Scientist: The target is a bacterial RNA 2',3'-cyclic phosphodiesterase: MEGTQLRVFVALEIPDEVREAIRSLIGQLEKNCRGARWAHVEGMHVTLKFIGEVPPERVGRIQAELAAVRSDQPVELSFRDVGFFPNERHPRVFWAGITSTPNLAELATEVERCMESLGIPREQRPFRPHLTLARFKSEEGLERLREALRNFKSLEFGSTRAREFHLYQSQLKPRGAEYTRLATFCFTPVKENPNSIKAGAT

The starting nanobody, numbered sequentially along its chain, is: QGQLVESGGGLVQPGGSLRLSCADAGDMLNLIYRAWYRQAPGKERELVARIYYSGSTKYADFVKGRFTISRDNAKSTLYLQMNSLKPEDTAMYYCARRLLTSSSGPYWGQGTRVTVSA

Here is the predicted structure of the unmutated complex.
């Protein structure tokens, strides 16, 4: 039954500073490789699990399972440097790198387990968090892009400590994917001030 | 790199206005943002306002609409229009630039002093 379907995924949000740093890099590089399909930074997230198309009536069960996901500590992420998949010589994807504390991968594994219990297949590929900056249809402009990148000794986009992830709906539009946040899930314990017992704390 | 030169500071009465300027001769090719920070005596340096490469802006909560960051890219000049000044705005004001390649954080100017007193 193909009726109305929602295309959904689970992701961490990136900070505004990281988003703006990537926007700056793309804005400076895209003129060197105009044949590439450059990403829209507004849609950038750190994907934990792509769920795919589901009927709207299943969303409630998905949310209930995601609400139980926990991690003892926030996930620390650093967004830095760039690379190519599969390689620099004949790339298909240009990406920004992510390094993290080990609990990012553990969080992704727990999300996978929860979704599998609902009959959603596990991702077969290794968890390799990154931010896609561009996809290549051809080698047009790649050498100019490589030359432009030689001017960057080290790229630092920023860092964050994540305490929540989100369930998003994705809708493909003529100008790219559009994302709607369906729900937010706090996965870490909330630390409270031991002395804060009365109203007035904000 | 380049040099950042702030100007426009001074002594002003509460409720008054000042316009800070920052000339920056540096290469903007790798720019993430330009910003104004401030440091009051005995306090840590804090963000006042930021303008990103894209033109997006961010303001500290204490600004509450009183200050406006802007830029003139042709003159490589950053501005901070400060209205409705309060005594708690008294500080050294620093211009800053953050580059994609900056491993040591933003590059800072020498600062310009703003004093708000009756």
């Amino acid at each position: 039954m193909e009726g109305t379907q929602l295309r959904v995924f689970v992701a961490l949000e990136i900070p505004d500073e990281v988003r703006e740093a990537i926007r700056s890099l793309i804005g400076q590089l895209e003129k060197n490789c105009r044949g590439a399909r450059w990403a829209h930074v507004e849609g950038m997230h750190v994907t934990l699990k792509f769920i795919g198309e589901v009927p709207p009536e299943r969303v409630g069960r998905i949310q209930a399972e995601l609400a139980a996901v926990r991690s003892d500590q926030p996930v620390e992420l650093s967004f830095r440097d760039v690379g190519f998949f599969p390689n620099e010589r004949h790339p298909r994807v240009f990406w920004a790198g992510i390094t993290s504390t080990p609990n990012l991968a553990e969080l992704a594994t727990e999300v996978e387990r929860c979704m599998e219990s609902l009959g959603i297949p596990r991702e077969q590929r290794p968890f390799r968090p990154h931010l896609t900056l561009a996809r290549f249809k051809s080698e047009e402009g790649l050498e100019r892009l490589r030359e432009a990148l030689r001017n960057f000794k080290s790229l630092e986009f920023g860092s964050t400590r994540a305490r929540e992830f989100h369930l998003y709906q994705s809708q493909l539009k003529p100008r790219g994917a559009e994302y709607t946040r369906l729900a937010t899930f706090c996965f870490t314990p909330v630390k409270e001030n031991p002395n804060s017992i009365k109203a007035g704390a904000t | 790199q380049g040099q950042l030169v702030e100007s426009g500071g001074g002594l002003v009465q509460p409720g008054g206005s000042l316009r800070l300027s920052c000339a920056d001769a540096g290469d903007m090719l790798n720019l993430i943002y330009r910003a104004w920070y401030r440091q009051a005596p005995g306090k840590e340096r804090e963000l006042v306002a930021r303008i990103y490469y894209s033109g997006s802006t961010k303001y500290a909560d204490f600004v509450k609409g009183r200050f406006t960051i802007s830029r003139d890219n042709a003159k490589s000049t950053l501005y901070l229009q400060m209205n409705s000044l309060k005594p708690e705005d008294t500080a050294m004001y620093y211009c800053a630039r953050r580059l994609l390649t900056s491993s040591s954080g933003p590059y800072w100017g020498q600062g310009t002093r703003v004093t708000v007193s009756a």

Colleague: However plausible they look, the structures and binding effects here are computed, not measured.

Scientist: What does the binder change L31Y, in CDR1, do in the first trial?

Colleague: Predicted binding is essentially unchanged, so the starting design remains the parent, the best design so far. Both residues hydrogen-bond to target S24 through the backbone, which may explain why the side chain matters little.

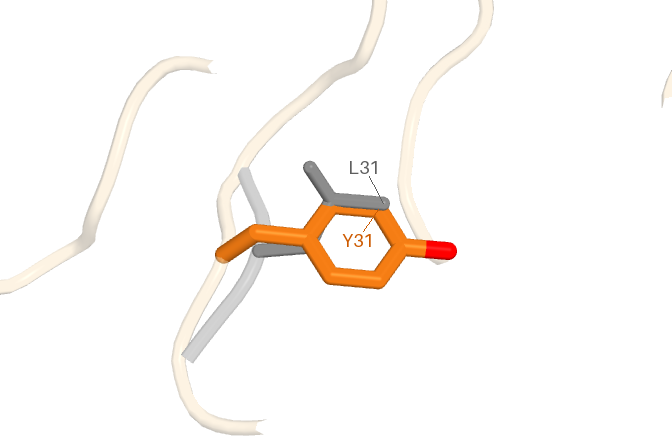
L31Y has the old side chain in gray and the new in orange, with no target residue (blue in the close-ups) near enough to draw. In every panel, a dashed line is a polar contact in that particular model; the discussion ignores those that don't recur across predictions.

Scientist: And S102G, in CDR3?

Colleague: Computed binding holds steady, and the parent stays. Serine only grazes target E156, and glycine only grazes target S154 and E156, so there seems little to lose.

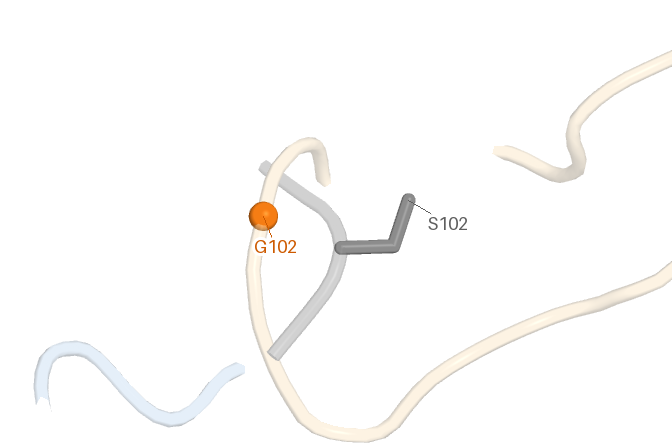
S102G appears with no target residue close enough to draw.

Scientist: What about S56H, in CDR2?

Colleague: Predicted affinity stays about level, so serine remains. Its hydrogen bond to target E20 gives way to a histidine resting against the same glutamate, apparently an even trade.

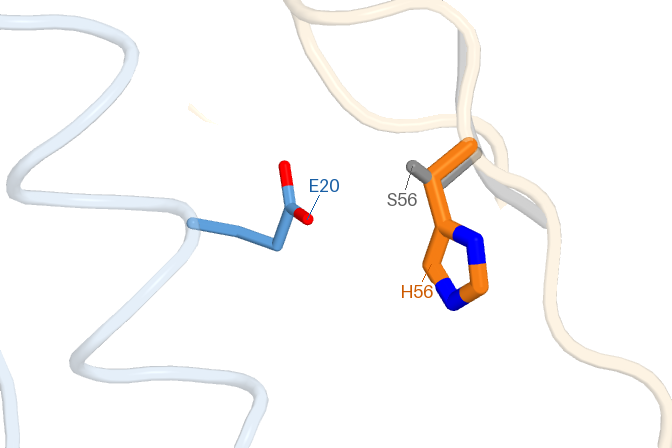
S56H is shown beside target E20.

Scientist: How does Y53W, also in CDR2, fare?

Colleague: It is predicted to improve binding, and this variant becomes the parent. Tyrosine lies against target S24 and Q28, while tryptophan also covers G27. Glycine has no side chain, so that patch of helix may suit the broad indole ring.

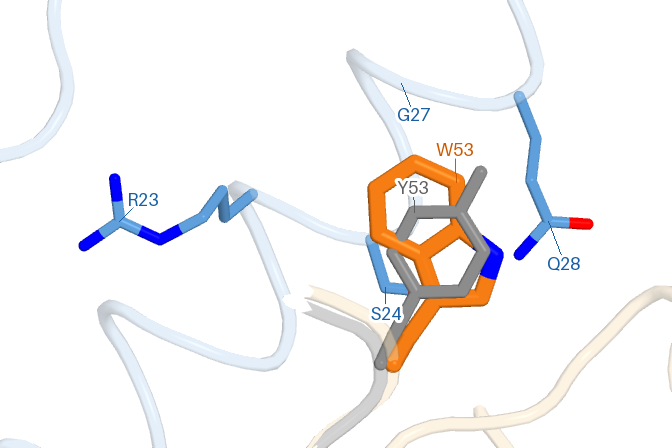
Y53W is shown with target R23, S24, G27 and Q28.

Scientist: What happens with S56K on that parent?

Colleague: Computed binding goes up, and the change is carried forward. In place of serine's hydrogen bond to target E20, lysine lies along that residue and forms a salt bridge with target D16. A long, positive side chain plausibly suits this acidic stretch of helix.

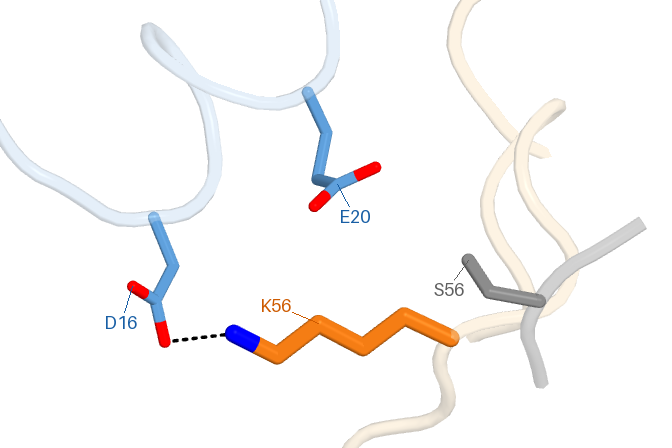
S56K appears with target D16 and E20.

Scientist: And Y52T, in the same loop?

Colleague: Predicted affinity decreases sharply, so tyrosine stays. Its ring rests against target E17 and E20, whereas threonine reaches only E20. The binder shifts, losing the hydrogen bonds from its N30 to target Q28 and its S54 to target E20. Binder R50 switches its salt bridge from target E17 to D16, and binder K56 gains one with target E20 but comes near the like charge of target R23.

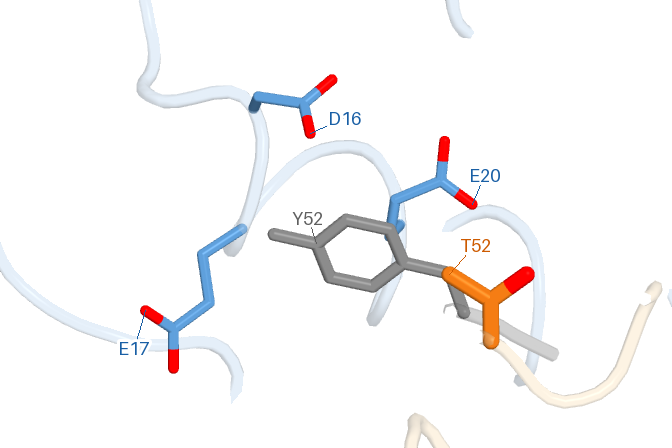
Y52T is drawn with target D16, E17 and E20.

Scientist: What does Y52N do there?

Colleague: Predicted binding is again greatly reduced, and the parent stands. Asparagine hydrogen-bonds to target E20, but the binder moves. Although its Y33 gains a hydrogen bond to target E17, its N30 and S54 lose theirs, and its K56 loses the bridge to target D16. Both replacements suggest that the tyrosine ring helps seat the binder.

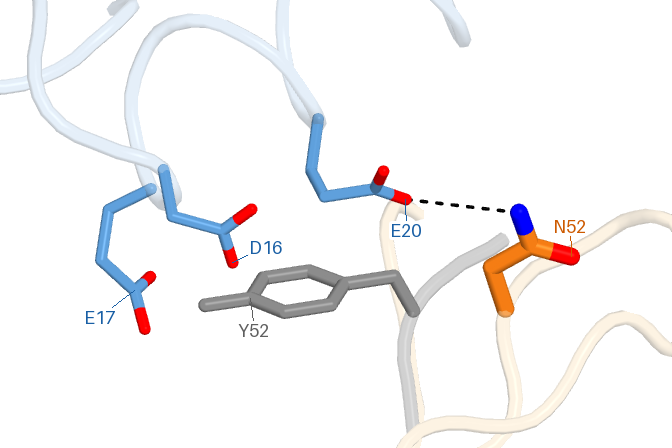
Y52N is drawn with target D16, E17 and E20.

Scientist: How about S103L, in CDR3?

Colleague: It leaves predicted binding much the same and is not kept. Serine skims target E156, and the larger leucine only skims target S154 and E156, apparently finding nowhere to bury itself.

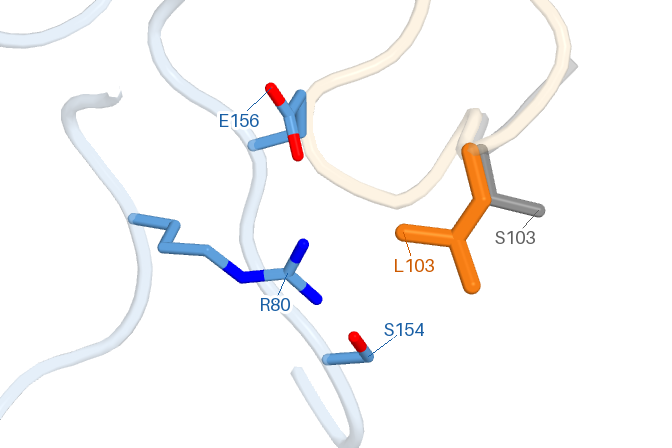
S103L appears alongside target R80, S154 and E156.

Scientist: What comes of S54M, in CDR2?

Colleague: Computed binding goes down steeply, so serine is retained. Its hydroxyl hydrogen-bonds to target E20, which a methionine side chain cannot reproduce. That loss may contribute, but the variant cannot be placed reliably on the target, so its contacts are unknown.

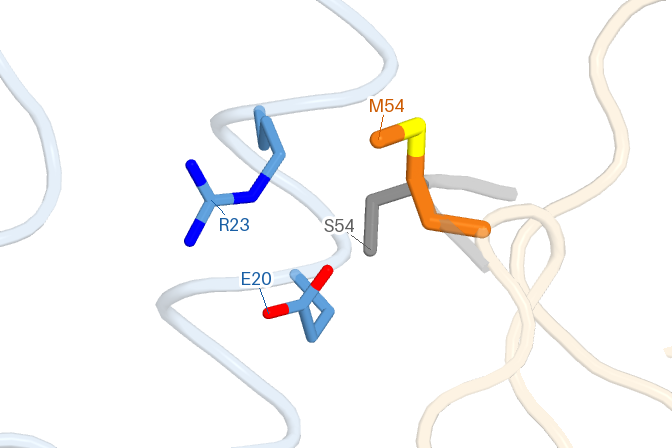
S54M is shown with target E20 and R23.

Scientist: And N30G, in CDR1?

Colleague: Predicted affinity increases, making this the new parent. Glycine keeps the backbone hydrogen bond to target Q28 and gives up asparagine's contact with target F152. Binder L29 now settles against target N151 and F152, so glycine may give its neighbor room or flexibility. Further away, binder K56 gains a salt bridge with target E20, and binder Y52 loses touch with target E17.

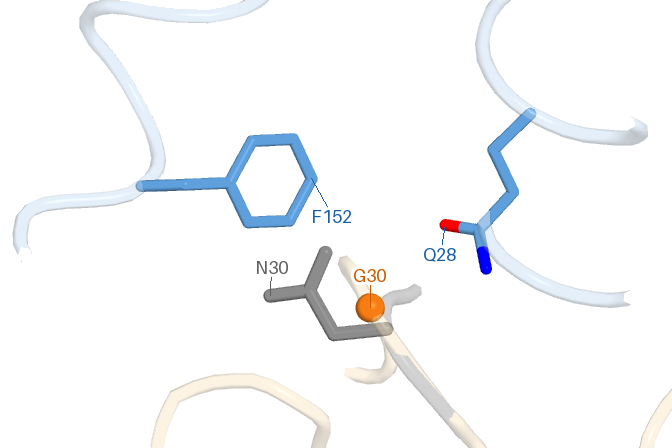
N30G is shown with target Q28 and F152.

Scientist: What is the effect of L100F, in CDR3?

Colleague: Predicted binding is about the same, so leucine stays. It nestles among target A21, L25, L155 and F157. Phenylalanine trades A21 for target S24 and F152, and both residues make a backbone-to-backbone hydrogen bond with target E156. This hydrophobic patch between helix and strand seems to accept either.

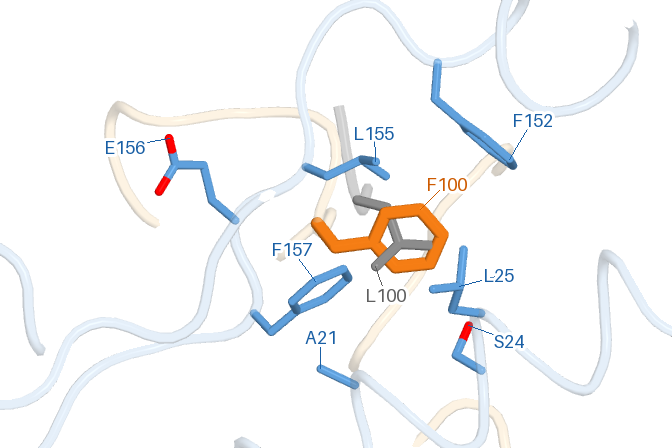
L100F appears among target A21, S24, L25, F152, L155, E156 and F157.

Scientist: Back in CDR2, what about W53S?

Colleague: Computed binding hardly moves, and the parent keeps tryptophan. Serine only brushes target S24, giving up the ring's contacts with G27 and Q28. Binder G30 and K56 lose a hydrogen bond and a salt bridge respectively, while binder Y52 and L100 gain contacts with target E17 and S24. The contacts don't readily explain the tie, which cautions against treating a large ring as essential here.

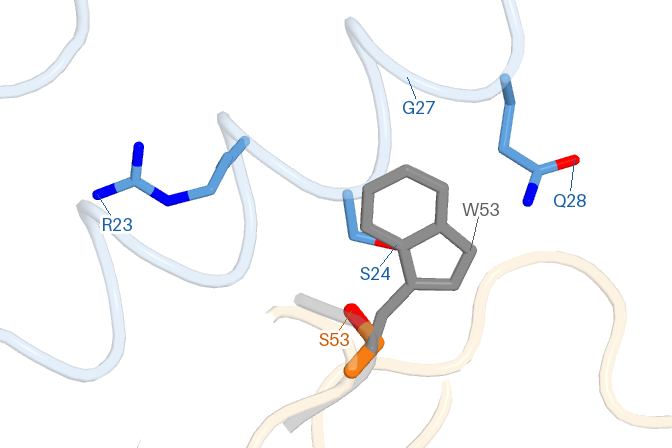
W53S is drawn with target R23, S24, G27 and Q28.

Scientist: How does I32E, in CDR1, turn out?

Colleague: There is no clear change in predicted affinity, so isoleucine remains. Glutamate touches target A21 as isoleucine does, perhaps through its carbon stem. Binder L31 loses its hydrogen bond to target S24, and binder S103 its contact with target E156, at no evident cost.

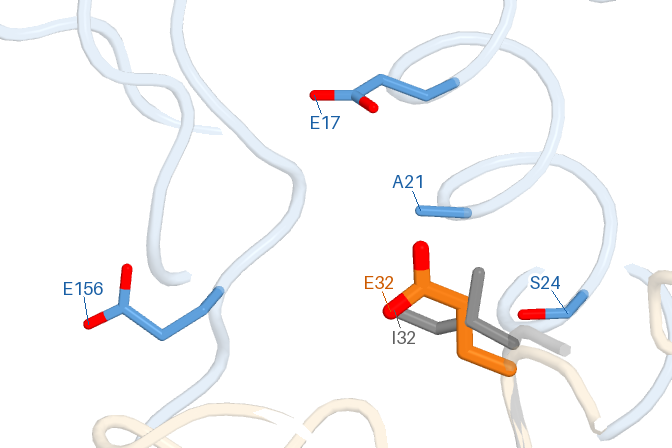
I32E is shown with target E17, A21, S24 and E156.

Scientist: And S103G, in CDR3?

Colleague: Predicted binding is effectively unchanged, as is the parent. Serine now leans on target E156, while glycine makes no lasting contact, and binder L100 loses touch with target L155. With leucine also tolerated, the side chain at binder position 103 seems to contribute little.

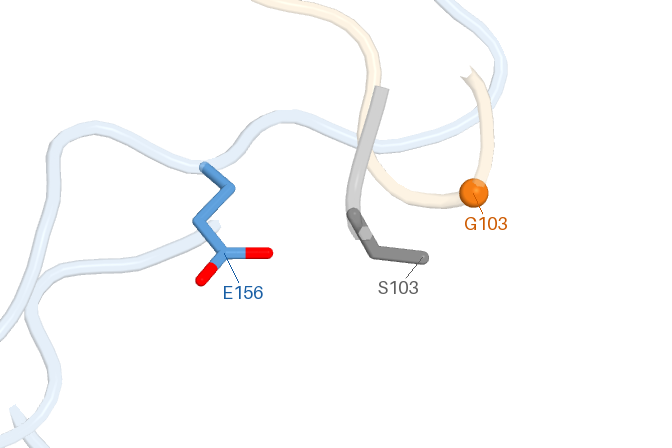
S103G appears beside target E156.

Scientist: What does G30I do in CDR1?

Colleague: It is predicted to impair binding, so glycine stays. Isoleucine keeps the backbone bond to target Q28 and adds packing against target L25, Q28 and F152. However, binder L29 loses target N151, binder L100 loses target A21, and binder K56 loses its bridge to target E20. Bulk here may displace more useful contacts.

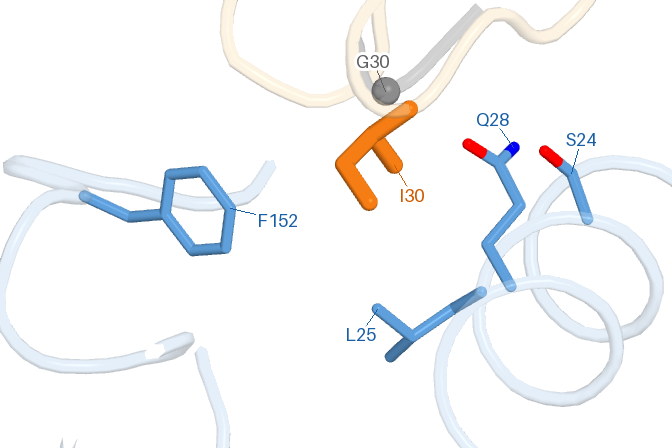
G30I is drawn with target S24, L25, Q28 and F152.

Scientist: What about Y33R, in the same loop?

Colleague: Computed binding goes down, and the change is dropped. Tyrosine scarcely reaches target E17, whereas arginine forms a salt bridge with it and also touches the target's terminal T202, hydrogen-bonding to its backbone. These added contacts don't explain the decline.

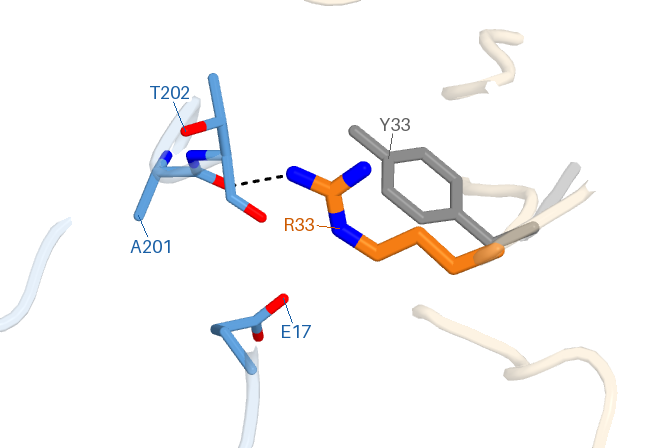
Y33R is shown with target E17, A201 and T202.

Scientist: How does S54R, in CDR2, compare with the parent?

Colleague: Predicted affinity decreases greatly, so serine stays. Arginine gives up the hydrogen bond to target E20 and forms a salt bridge with target E30 instead. Taken with methionine, this suggests that the position needs a small hydrogen-bond donor.

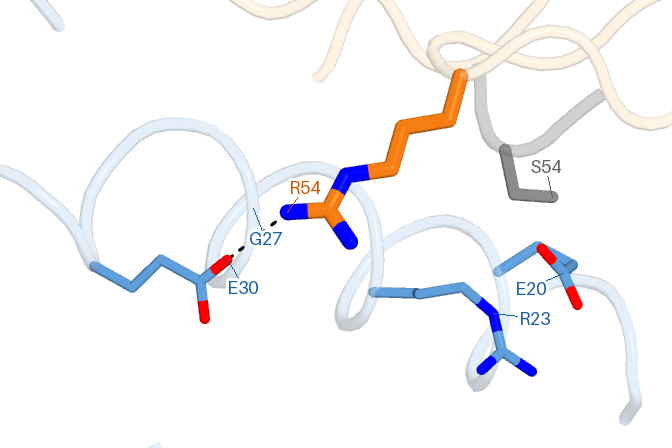
S54R appears with target E20, R23, G27 and E30.

Scientist: And K56G, nearby?

Colleague: Predicted binding is reduced, and lysine is retained. In this parent it lies along target E20 and pairs with its charge. Glycine has no stable contact, and binder S54 also loses its hydrogen bond to E20, so lysine may help steady the loop.

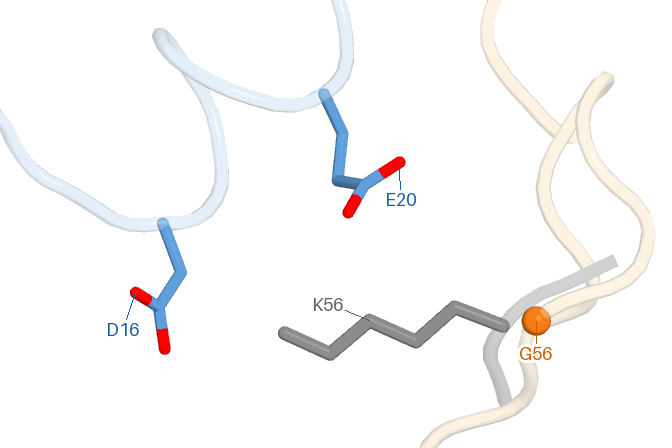
K56G is shown with target D16 and E20.

Scientist: Which design comes out best overall?

Colleague: The one carrying N30G, Y53W and S56K. Its predicted binding is greatly improved over the start, and its interface is modelled with confidence. Its sequence is: QGQLVESGGGLVQPGGSLRLSCADAGDMLGLIYRAWYRQAPGKERELVARIYWSGKTKYADFVKGRFTISRDNAKSTLYLQMNSLKPEDTAMYYCARRLLTSSSGPYWGQGTRVTVSA

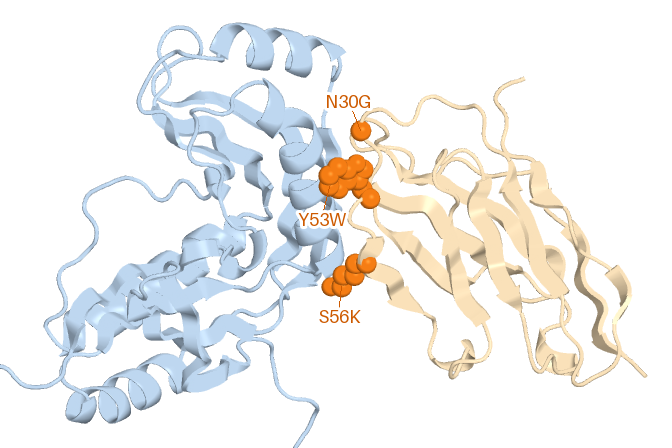
The whole final complex shows the target in pale blue and the binder in pale orange, with side chains that differ from the start as orange spheres.

Scientist: So what does this target want from a binder?

Colleague: The predictions favor a CDR2 fitted to the acidic helix around target E20, with an aromatic ring at binder position 52, a small hydrogen-bond donor at 54 and a long, positive side chain at 56. Tryptophan is favored over tyrosine at 53, although serine does about as well in a later parent.

In CDR1 they favor glycine at 30, with binder L29 against target N151 and F152, and backbone hydrogen bonds to target S24 and Q28. In CDR3, leucine or phenylalanine at 100 covers the hydrophobic patch around target L25 and F157. Binder R50 pairs with target E17 and binder T101 touches target F152, though neither is varied. Binder positions 31, 32, 102 and 103 tolerate the changes tried.

The predictions argue against small polar residues at binder position 52, long side chains at 54, isoleucine at 30, arginine at 33 and glycine at 56. They also caution against assuming that a new salt bridge or extra packing will help, especially when existing contacts are lost in exchange.